The target is the 23S rRNA (pseudouridine(1915)-N(3))-methyltransferase RlmH from Eubacteriales.

Target sequence: MNYTIYIKEKNLATNIKAAVHEYIKRLSPFCKATVCCAGKKKVAFASSDINILITPDQTGKHTISSEAFARMISDYALGGYSKISYFIGFSPDDLPILSDQTFFVSSMTLSNEICLIAFTEQLYRAYTINNNITYHK

Starting minibinder sequence: GGFAIDDPEDLIKLAKRILDLVKDKLSKKSEKKQRRFRKEVDELEKALEGIEDEPDKQKAAEKLIVNLDYLHNRI

The predicted pose of the binder on its target:
Amino acid sequence: MNYTIYIKEKNLATNIKAAVHEYIKRLSPFCKATVCCAGKKKVAFASSDINILITPDQTGKHTISSEAFARMISDYALGGYSKISYFIGFSPDDLPILSDQTFFVSSMTLSNEICLIAFTEQLYRAYTINNNITYHK
Amino acid sequence: GGFAIDDPEDLIKLAKRILDLVKDKLSKKSEKKQRRFRKEVDELEKALEGIEDEPDKQKAAEKLIVNLDYLHNRI
Repeated sequence: MNYTIYIKEKNLATNIKAAVHEYIKRLSPFCKATVCCAGKKKVAFASSDINILITPDQTGKHTISSEAFARMISDYALGGYSKISYFIGFSPDDLPILSDQTFFVSSMTLSNEICLIAFTEQLYRAYTINNNITYHK
Repeated sequence: GGFAIDDPEDLIKLAKRILDLVKDKLSKKSEKKQRRFRKEVDELEKALEGIEDEPDKQKAAEKLIVNLDYLHNRI
């Protein structure tokens, strides 16, 4: 599985980069994840099998559990999907392509950089859940 | 658990990480800025240290995360 995580920022702060890099390193046994800054300039998005918009859920009705996210990742892998793009800090109108799914990290409204940290941790948790589920069978 | 909104332990971990980011960012600022924000940092740190005593850890951690994120952006 190859993930590209687009964030609508010109640059990441050094301490934010370090925190995200730690999770990407932990993910490396399971998948490849790349973070791409997509600032003000027109950005060419790579093709992907699935495009996922990450946005805060102001109503609290669309929040998913870590277990539900882990199942979604497992279902995509079983369906033969290998390239997934995530979009942090974009509105639906900003995307050059229609999102296949909207994913909500939390009911909290978070800055893009903190949302990125929270998302990379949740991505790592999904893989630990999937390995634990397999191990416990 | 992973980071899920309904897992208070993962929310507490995230709050601790954001507090560390706040402290690191503030430590690189002028003495004037450090004095300006010191009380708010101390208050949020105390709230995090007392979070195990909160009757609703989930809501307390979420409130802390929002406040820490807002503080991080203002520094």

All structures and binding outcomes described here are computed predictions, not measurements.

Trial 1 makes the replacements F3W+I5L in the binder's N-terminal loop. F3 rests against target V105 and Q122, while I5 only grazes target V105 and S106. The modelled interface after F3W+I5L is plausibly as stable as before. W3 lies against target V105 and A118, L5 takes over the contact with Q122, and binder R17 gains a salt bridge to target E121. The contacts seem to be redistributed without net benefit. The parent sequence, meaning the best design so far, stays unchanged.

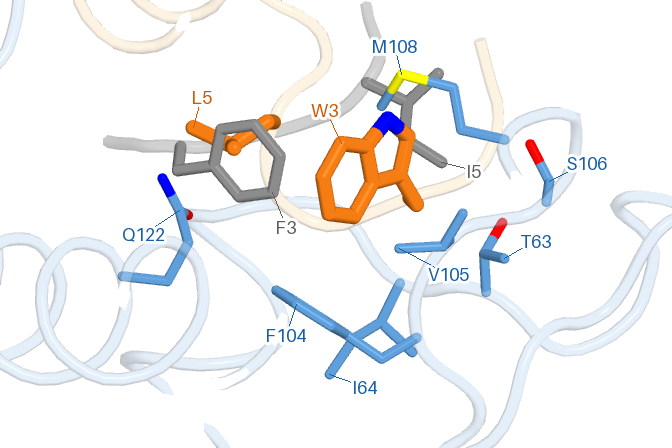
F3W+I5L near target V105, S106 and Q122, with old side chains in gray, new ones in orange and target residues in blue. Throughout, dashed lines are the polar contacts of just the one model drawn; the discussion ignores those that don't recur across predictions.

Trial 2 is D69N, in the binder's third helix. D69 contacts target L110, S111 and I114, and hydrogen-bonds to the backbone and side chain of S111. The D69N variant loses predicted affinity and is set aside. N69 keeps the hydrogen bonds and the L110 contact, but no longer packs against S111 or I114. A neutral amide is probably also a poorer partner than a carboxylate for the serine's backbone NH and hydroxyl.

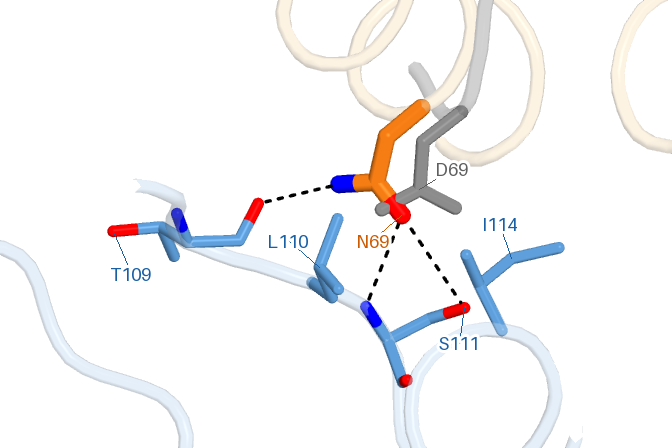
D69N beside target L110, S111 and I114.

Trial 3 combines A4P+L21D. Binder A4, in the loop, brushes target S66 and Q122, while L21, in the first helix, lies against target N15 and hydrogen-bonds to it through its own backbone. In this mutant, predicted binding is greatly diminished, and the parent sequence stands. No reliable bound arrangement emerges. Proline may restrict the loop, or aspartate may put a charge where nonpolar packing is needed, but the two effects cannot be separated.

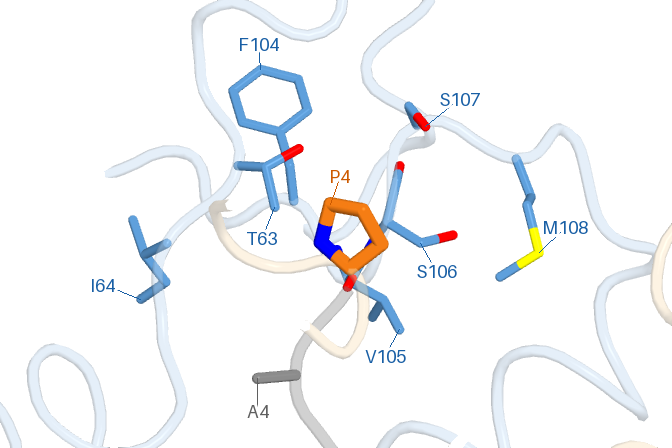
A4P, overlaid on the parent's pose, near target T63, I64 and V105.

Trial 4 is L14I+D69G. Binder L14, in the first helix, touches target A118, and D69 holds target S111 and its neighbours. After L14I+D69G, the binder is predicted to bind far more loosely, so neither replacement is kept. It cannot be placed on the target with confidence. Glycine removes the side chain that bonds to S111 and tends to destabilize helices, which is a likely cause, though the β-branched isoleucine may contribute.

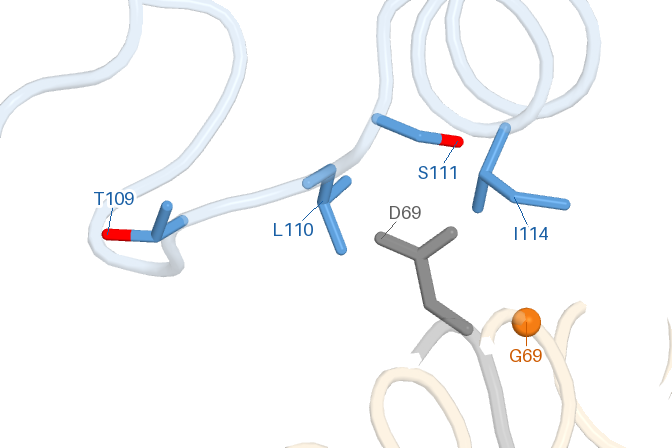
D69G with target T109, L110, S111 and I114.

Trial 5 pairs F3W+L21I. Binder F3 contacts target V105 and Q122, and L21 contacts target N15. F3W+L21I leaves an about equally good binder in the prediction, and the parent sequence stays. W3 keeps the old packing and adds a backbone hydrogen bond with V105. I21 retains the interactions with N15 and also reaches target I16. Each replacement preserves the character of its side chain, which may be why the pair is tolerated.

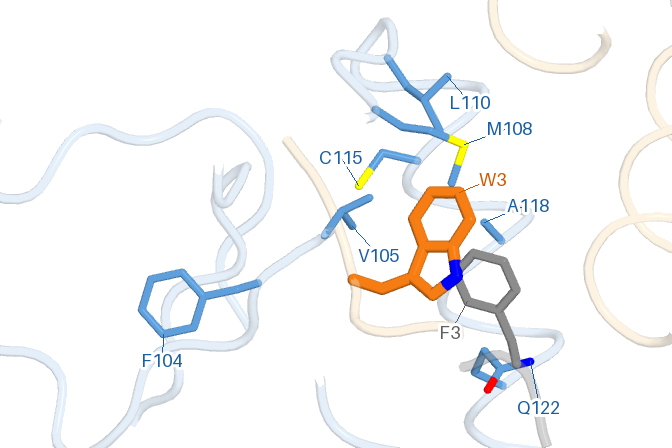
F3W near target V105, A118 and Q122, with the old binder overlaid on the new pose.

Trial 6 is I5L+K33R. Binder I5 lightly touches target V105 and S106, while K33, in the second helix, has no lasting contact with the target. The computed interface is plausibly as stable as before, and the pair is not carried forward. Neither new residue engages the target consistently, so these conservative replacements presumably have little to act on.

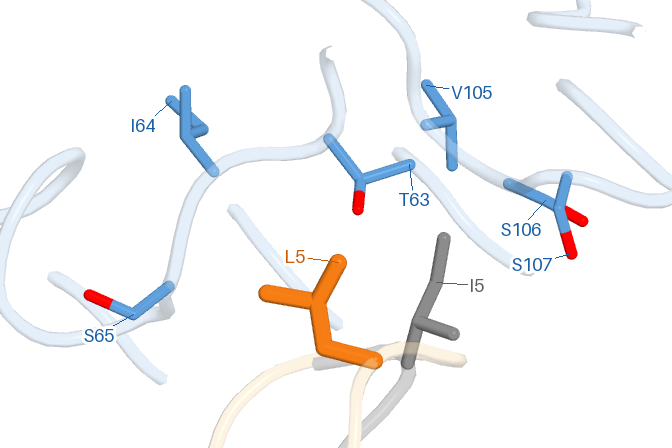
I5L near target V105, S106 and S107.

Trial 7 introduces G2Q+D69S. Binder G2, in the loop, makes no persistent target contact, whereas D69 is hydrogen-bonded to target S111. The variant loses much of its predicted affinity and is dropped. There is no dependable pose to inspect. Serine may be too short to stand in for aspartate, and it lacks the charge. An effect of Q2 cannot be excluded, but all three variants without D69 fare worse.

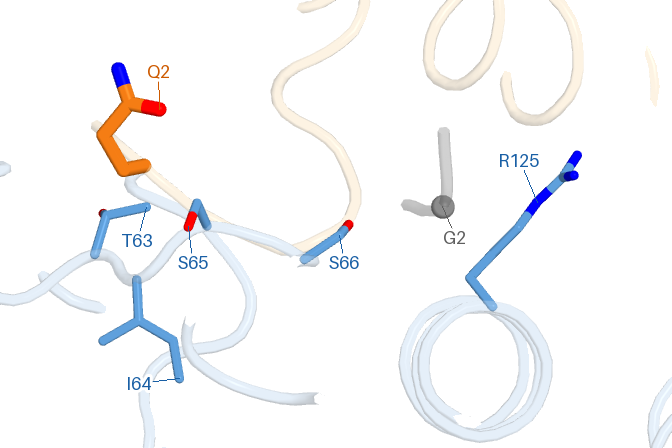
G2Q, overlaid on the parent's pose, near target T63, I64 and S65.

Trial 8 is R17I, in the first helix. Binder R17 leans on target Y23 and hydrogen-bonds to it. In mutant R17I, predicted binding is enhanced, and this becomes the parent sequence. I17 only skims target Y23, I117 and E121, so its own contacts do not explain the gain. Elsewhere, binder E9 forms a salt bridge with target K137, and binder L21 meets target I117. Removing the long arginine may let the helix settle more favorably.

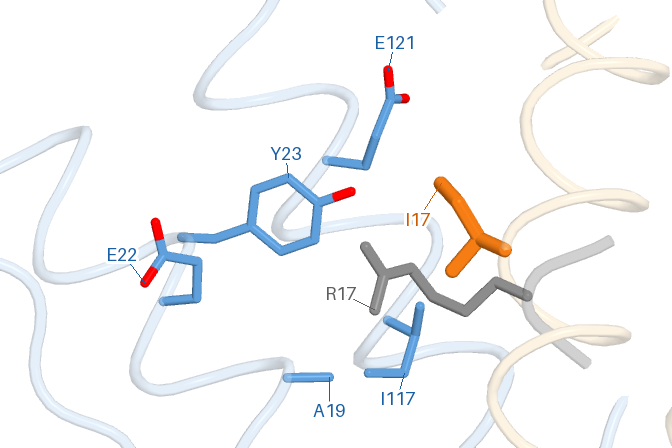
R17I among target Y23, I117 and E121.

Trial 9 is D10E+E62K. Binder D10, in the first helix, touches target R125 and forms a salt bridge with it, while E62, in the third, rests on target M108. After D10E+E62K, the binder is expected to bind tighter, and both replacements join the parent sequence. E10 stays against R125 but trades the salt bridge for hydrogen bonds to target S66 and Q122. K62 keeps M108 and hydrogen-bonds to target S107. Binder I5 and I65 also gain packing against target V105 and L110, respectively. Longer side chains plausibly reach more polar partners, although neither replacement can be credited alone.

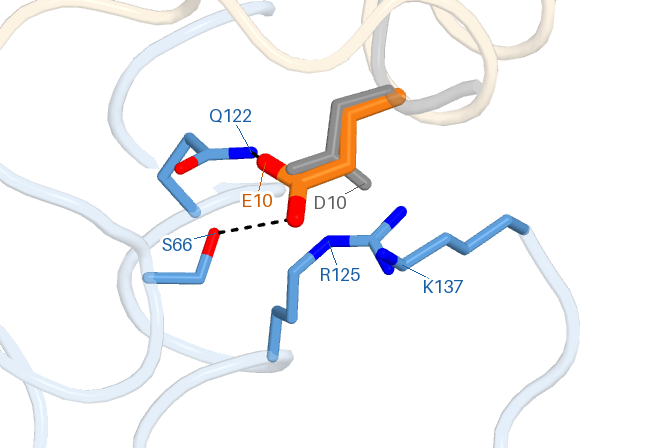
D10E with target S66, Q122 and R125.

Trial 10 places E9R+L14Y in the first helix, where E9 contacts target K137 and L14 contacts target A118. E9R+L14Y leaves a far weaker predicted binder and is discarded. R9 has no stable partner. Y14 presses against target A118 and E121, hydrogen-bonding to the A118 backbone, E121 and Q122. However, binder F3 and L21 lose their packing against target F103 and I117, and binder A4 loses a backbone bond with target F104. The bulky tyrosine may displace the binder, and R9 may be repelled by K137. New local hydrogen bonds need not improve the whole interface.

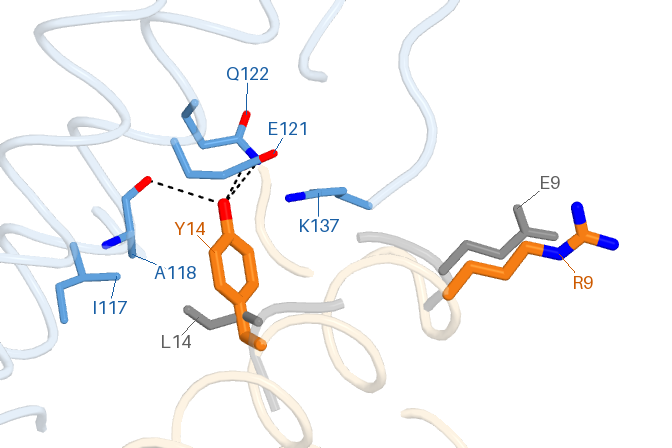
E9R+L14Y with target A118, E121, Q122 and K137.

Trial 11 makes G1A+F3M in the loop. Binder G1 grazes target T102 and F103. F3 now sits among target I64, F69, F103 and Q122, with backbone hydrogen bonds to F104 and V105. The modelled interface is plausibly as stable as before, and the parent sequence is retained. A1 makes only glancing contacts, while M3 keeps F69, Q122 and the backbone bonds. Binder K13 gains a hydrogen bond to the backbone of target H136, and binder I65 loses target L110. Methionine apparently supplies enough nonpolar packing here.

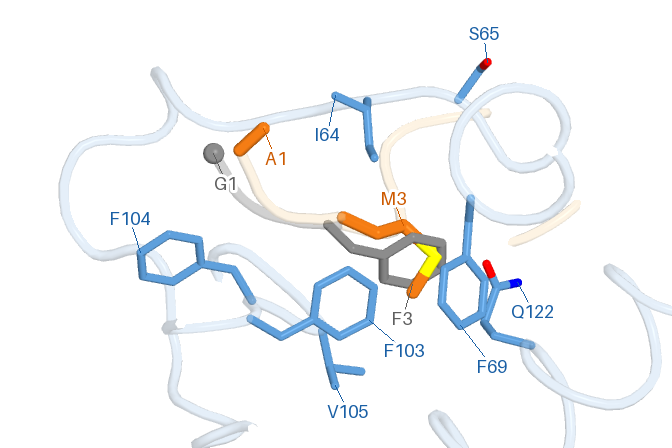
G1A+F3M near target F69, F103, V105 and Q122.

Trial 12 is F3L+D24G. Binder F3 occupies the same site beside target F69, and D24, in the first helix, just reaches target N15. The variant keeps its predicted affinity but does not displace the parent sequence. Like methionine, L3 holds target F69 and Q122 and preserves the backbone bonds, which may be sufficient. Binder I5 and I65 lose their packing against target V105 and L110, and G24 has no regular contact, all at little apparent net cost.

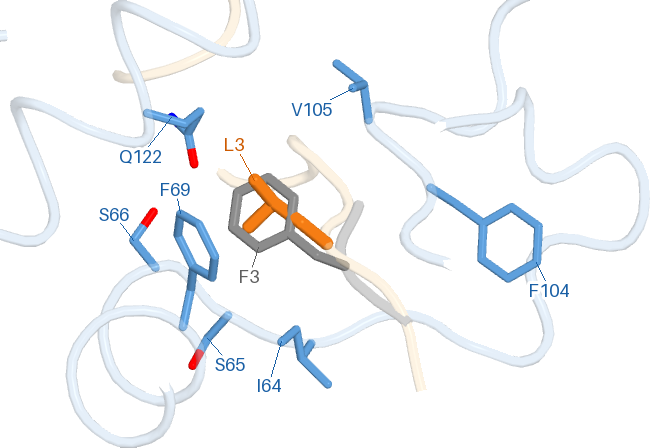
F3L near target F69, F104, V105 and Q122.

Trial 13 is F3Y alone, adding a hydroxyl to the ring that touches target I64, F69, F103 and Q122. In this mutant, predicted binding is preserved, and the parent sequence keeps F3. Y3 contacts target I64, A68, F69, M72 and F103, hydrogen-bonds to the A68 backbone and retains the backbone bond with F104. Binder E10 gains a salt bridge to target R125. These additions may be offset by the lost interactions with Q122 and V105.

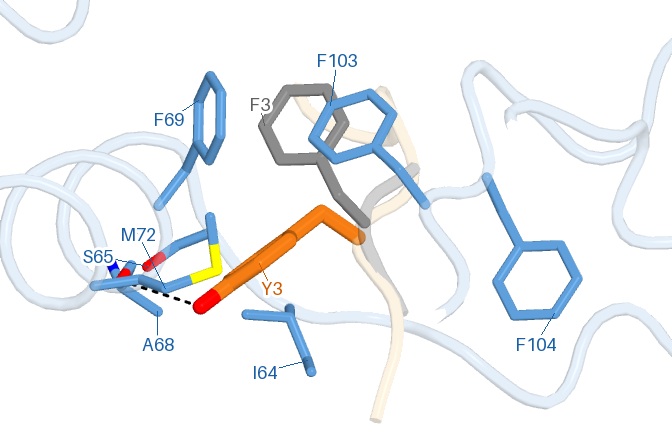
F3Y among target I64, A68, F69, M72 and F103.

Trial 14 puts L21H+K25L in the first helix. Binder L21 lies against target N15 and I117, with its backbone bonded to N15, which K25 touches only lightly. After L21H+K25L, the binder is predicted to bind much more loosely, and the pair is rejected. H21 contacts target N15 and I16 but loses I117 and the hydrogen bond, and L25 finds no steady partner. Binder I5 and I17 gain packing against target A118 and I117, but binder A4 and I5 lose their backbone bonds with target F104 and V105, and binder E10 approaches the like-charged target E121. The polar histidine may shift the whole binder, though L25 could share responsibility.

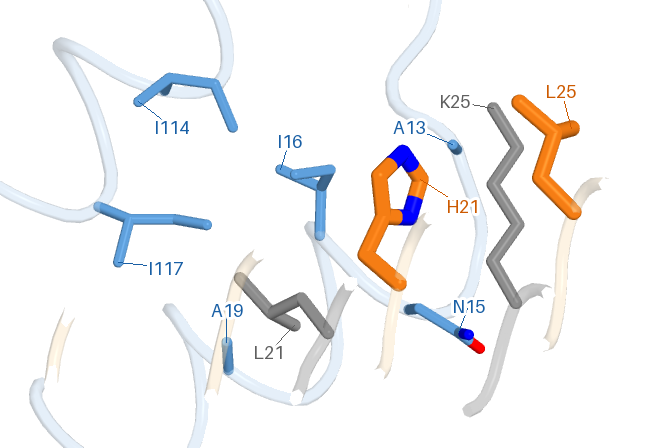
L21H+K25L near target N15, I16 and I117.

Trial 15 is K13L+H72W. Binder K13, in the first helix, lies against target Y135 and K137. H72, in the third, hydrogen-bonds to target N15 and touches I16. K13L+H72W leaves a stronger predicted binder, which becomes the parent sequence. L13 keeps the same partners, while W72 spreads over target A13, N15, I16 and I114 and hydrogen-bonds to E113. Binder A4 and D24 gain hydrogen bonds with the target's I64 backbone and N15, respectively, and binder E10 forms a salt bridge with target R125. The indole probably covers more nonpolar surface, and leucine removes a positive charge beside K137. Either or both could account for the gain.

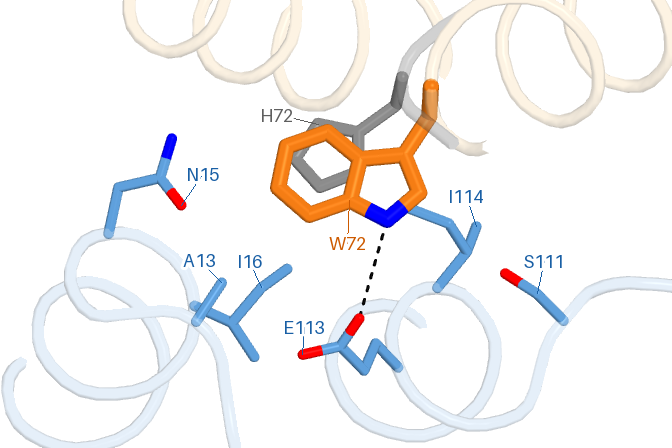
H72W with target A13, N15, I16, E113 and I114.

Trial 16 is A4G, in the loop. Binder A4 touches target S65 and shares a backbone hydrogen bond with target I64. The predicted interface after A4G is plausibly as stable as before, so the parent sequence stands. G4 keeps the backbone bond, although the S65 contact and the packing of binder I5 against target V105 disappear. The alanine's methyl group seems dispensable.

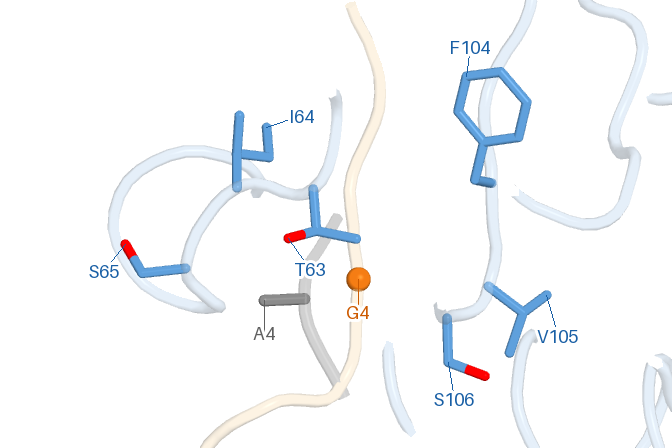
A4G near target I64, S65 and V105.

The best design overall carries D10E+K13L+R17I+E62K+H72W. It is predicted to bind far better than the starting design, and its interface is modelled with confidence.

Final sequence: GGFAIDDPEELILLAKIILDLVKDKLSKKSEKKQRRFRKEVDELEKALEGIEDEPDKQKAAKKLIVNLDYLWNRI

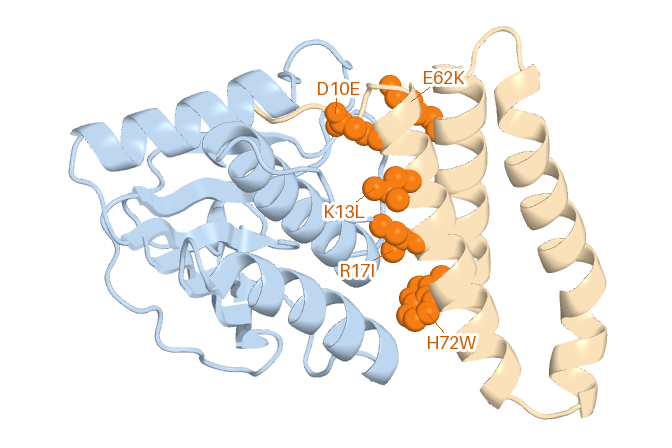
The final complex, with the target in pale blue, the binder in pale orange and side chains that differ from the start as orange spheres.

Against this target, the predictions favor a binder that engages through two helices and its N-terminal loop. In the third helix, they favor aspartate at 69 to bond with target S111, alongside nonpolar I65 and V66 over target M108. Lysine at 62 reaches target S107, and tryptophan at 72 covers the patch around target I16 and I114, though each is tested only as part of a pair.

In the first helix, the favored design has glutamate at 10 facing target S66, Q122 and R125, followed by aliphatic residues at 13, 14, 17, 18 and 21. Of these, L14, I18 and L21 meet target A118, I114 and I117, respectively, and isoleucine is preferred to arginine at 17. The loop forms backbone hydrogen bonds with target H62, I64, F104 and V105, and its position 3 accepts a range of large, mostly hydrophobic side chains.

The predictions argue most directly against giving up the binder's carboxylate at 69. Paired replacements also suggest avoiding aspartate or histidine at 21 and tyrosine at 14, with the accompanying proline at 4, leucine at 25 and arginine at 9 remaining under suspicion too.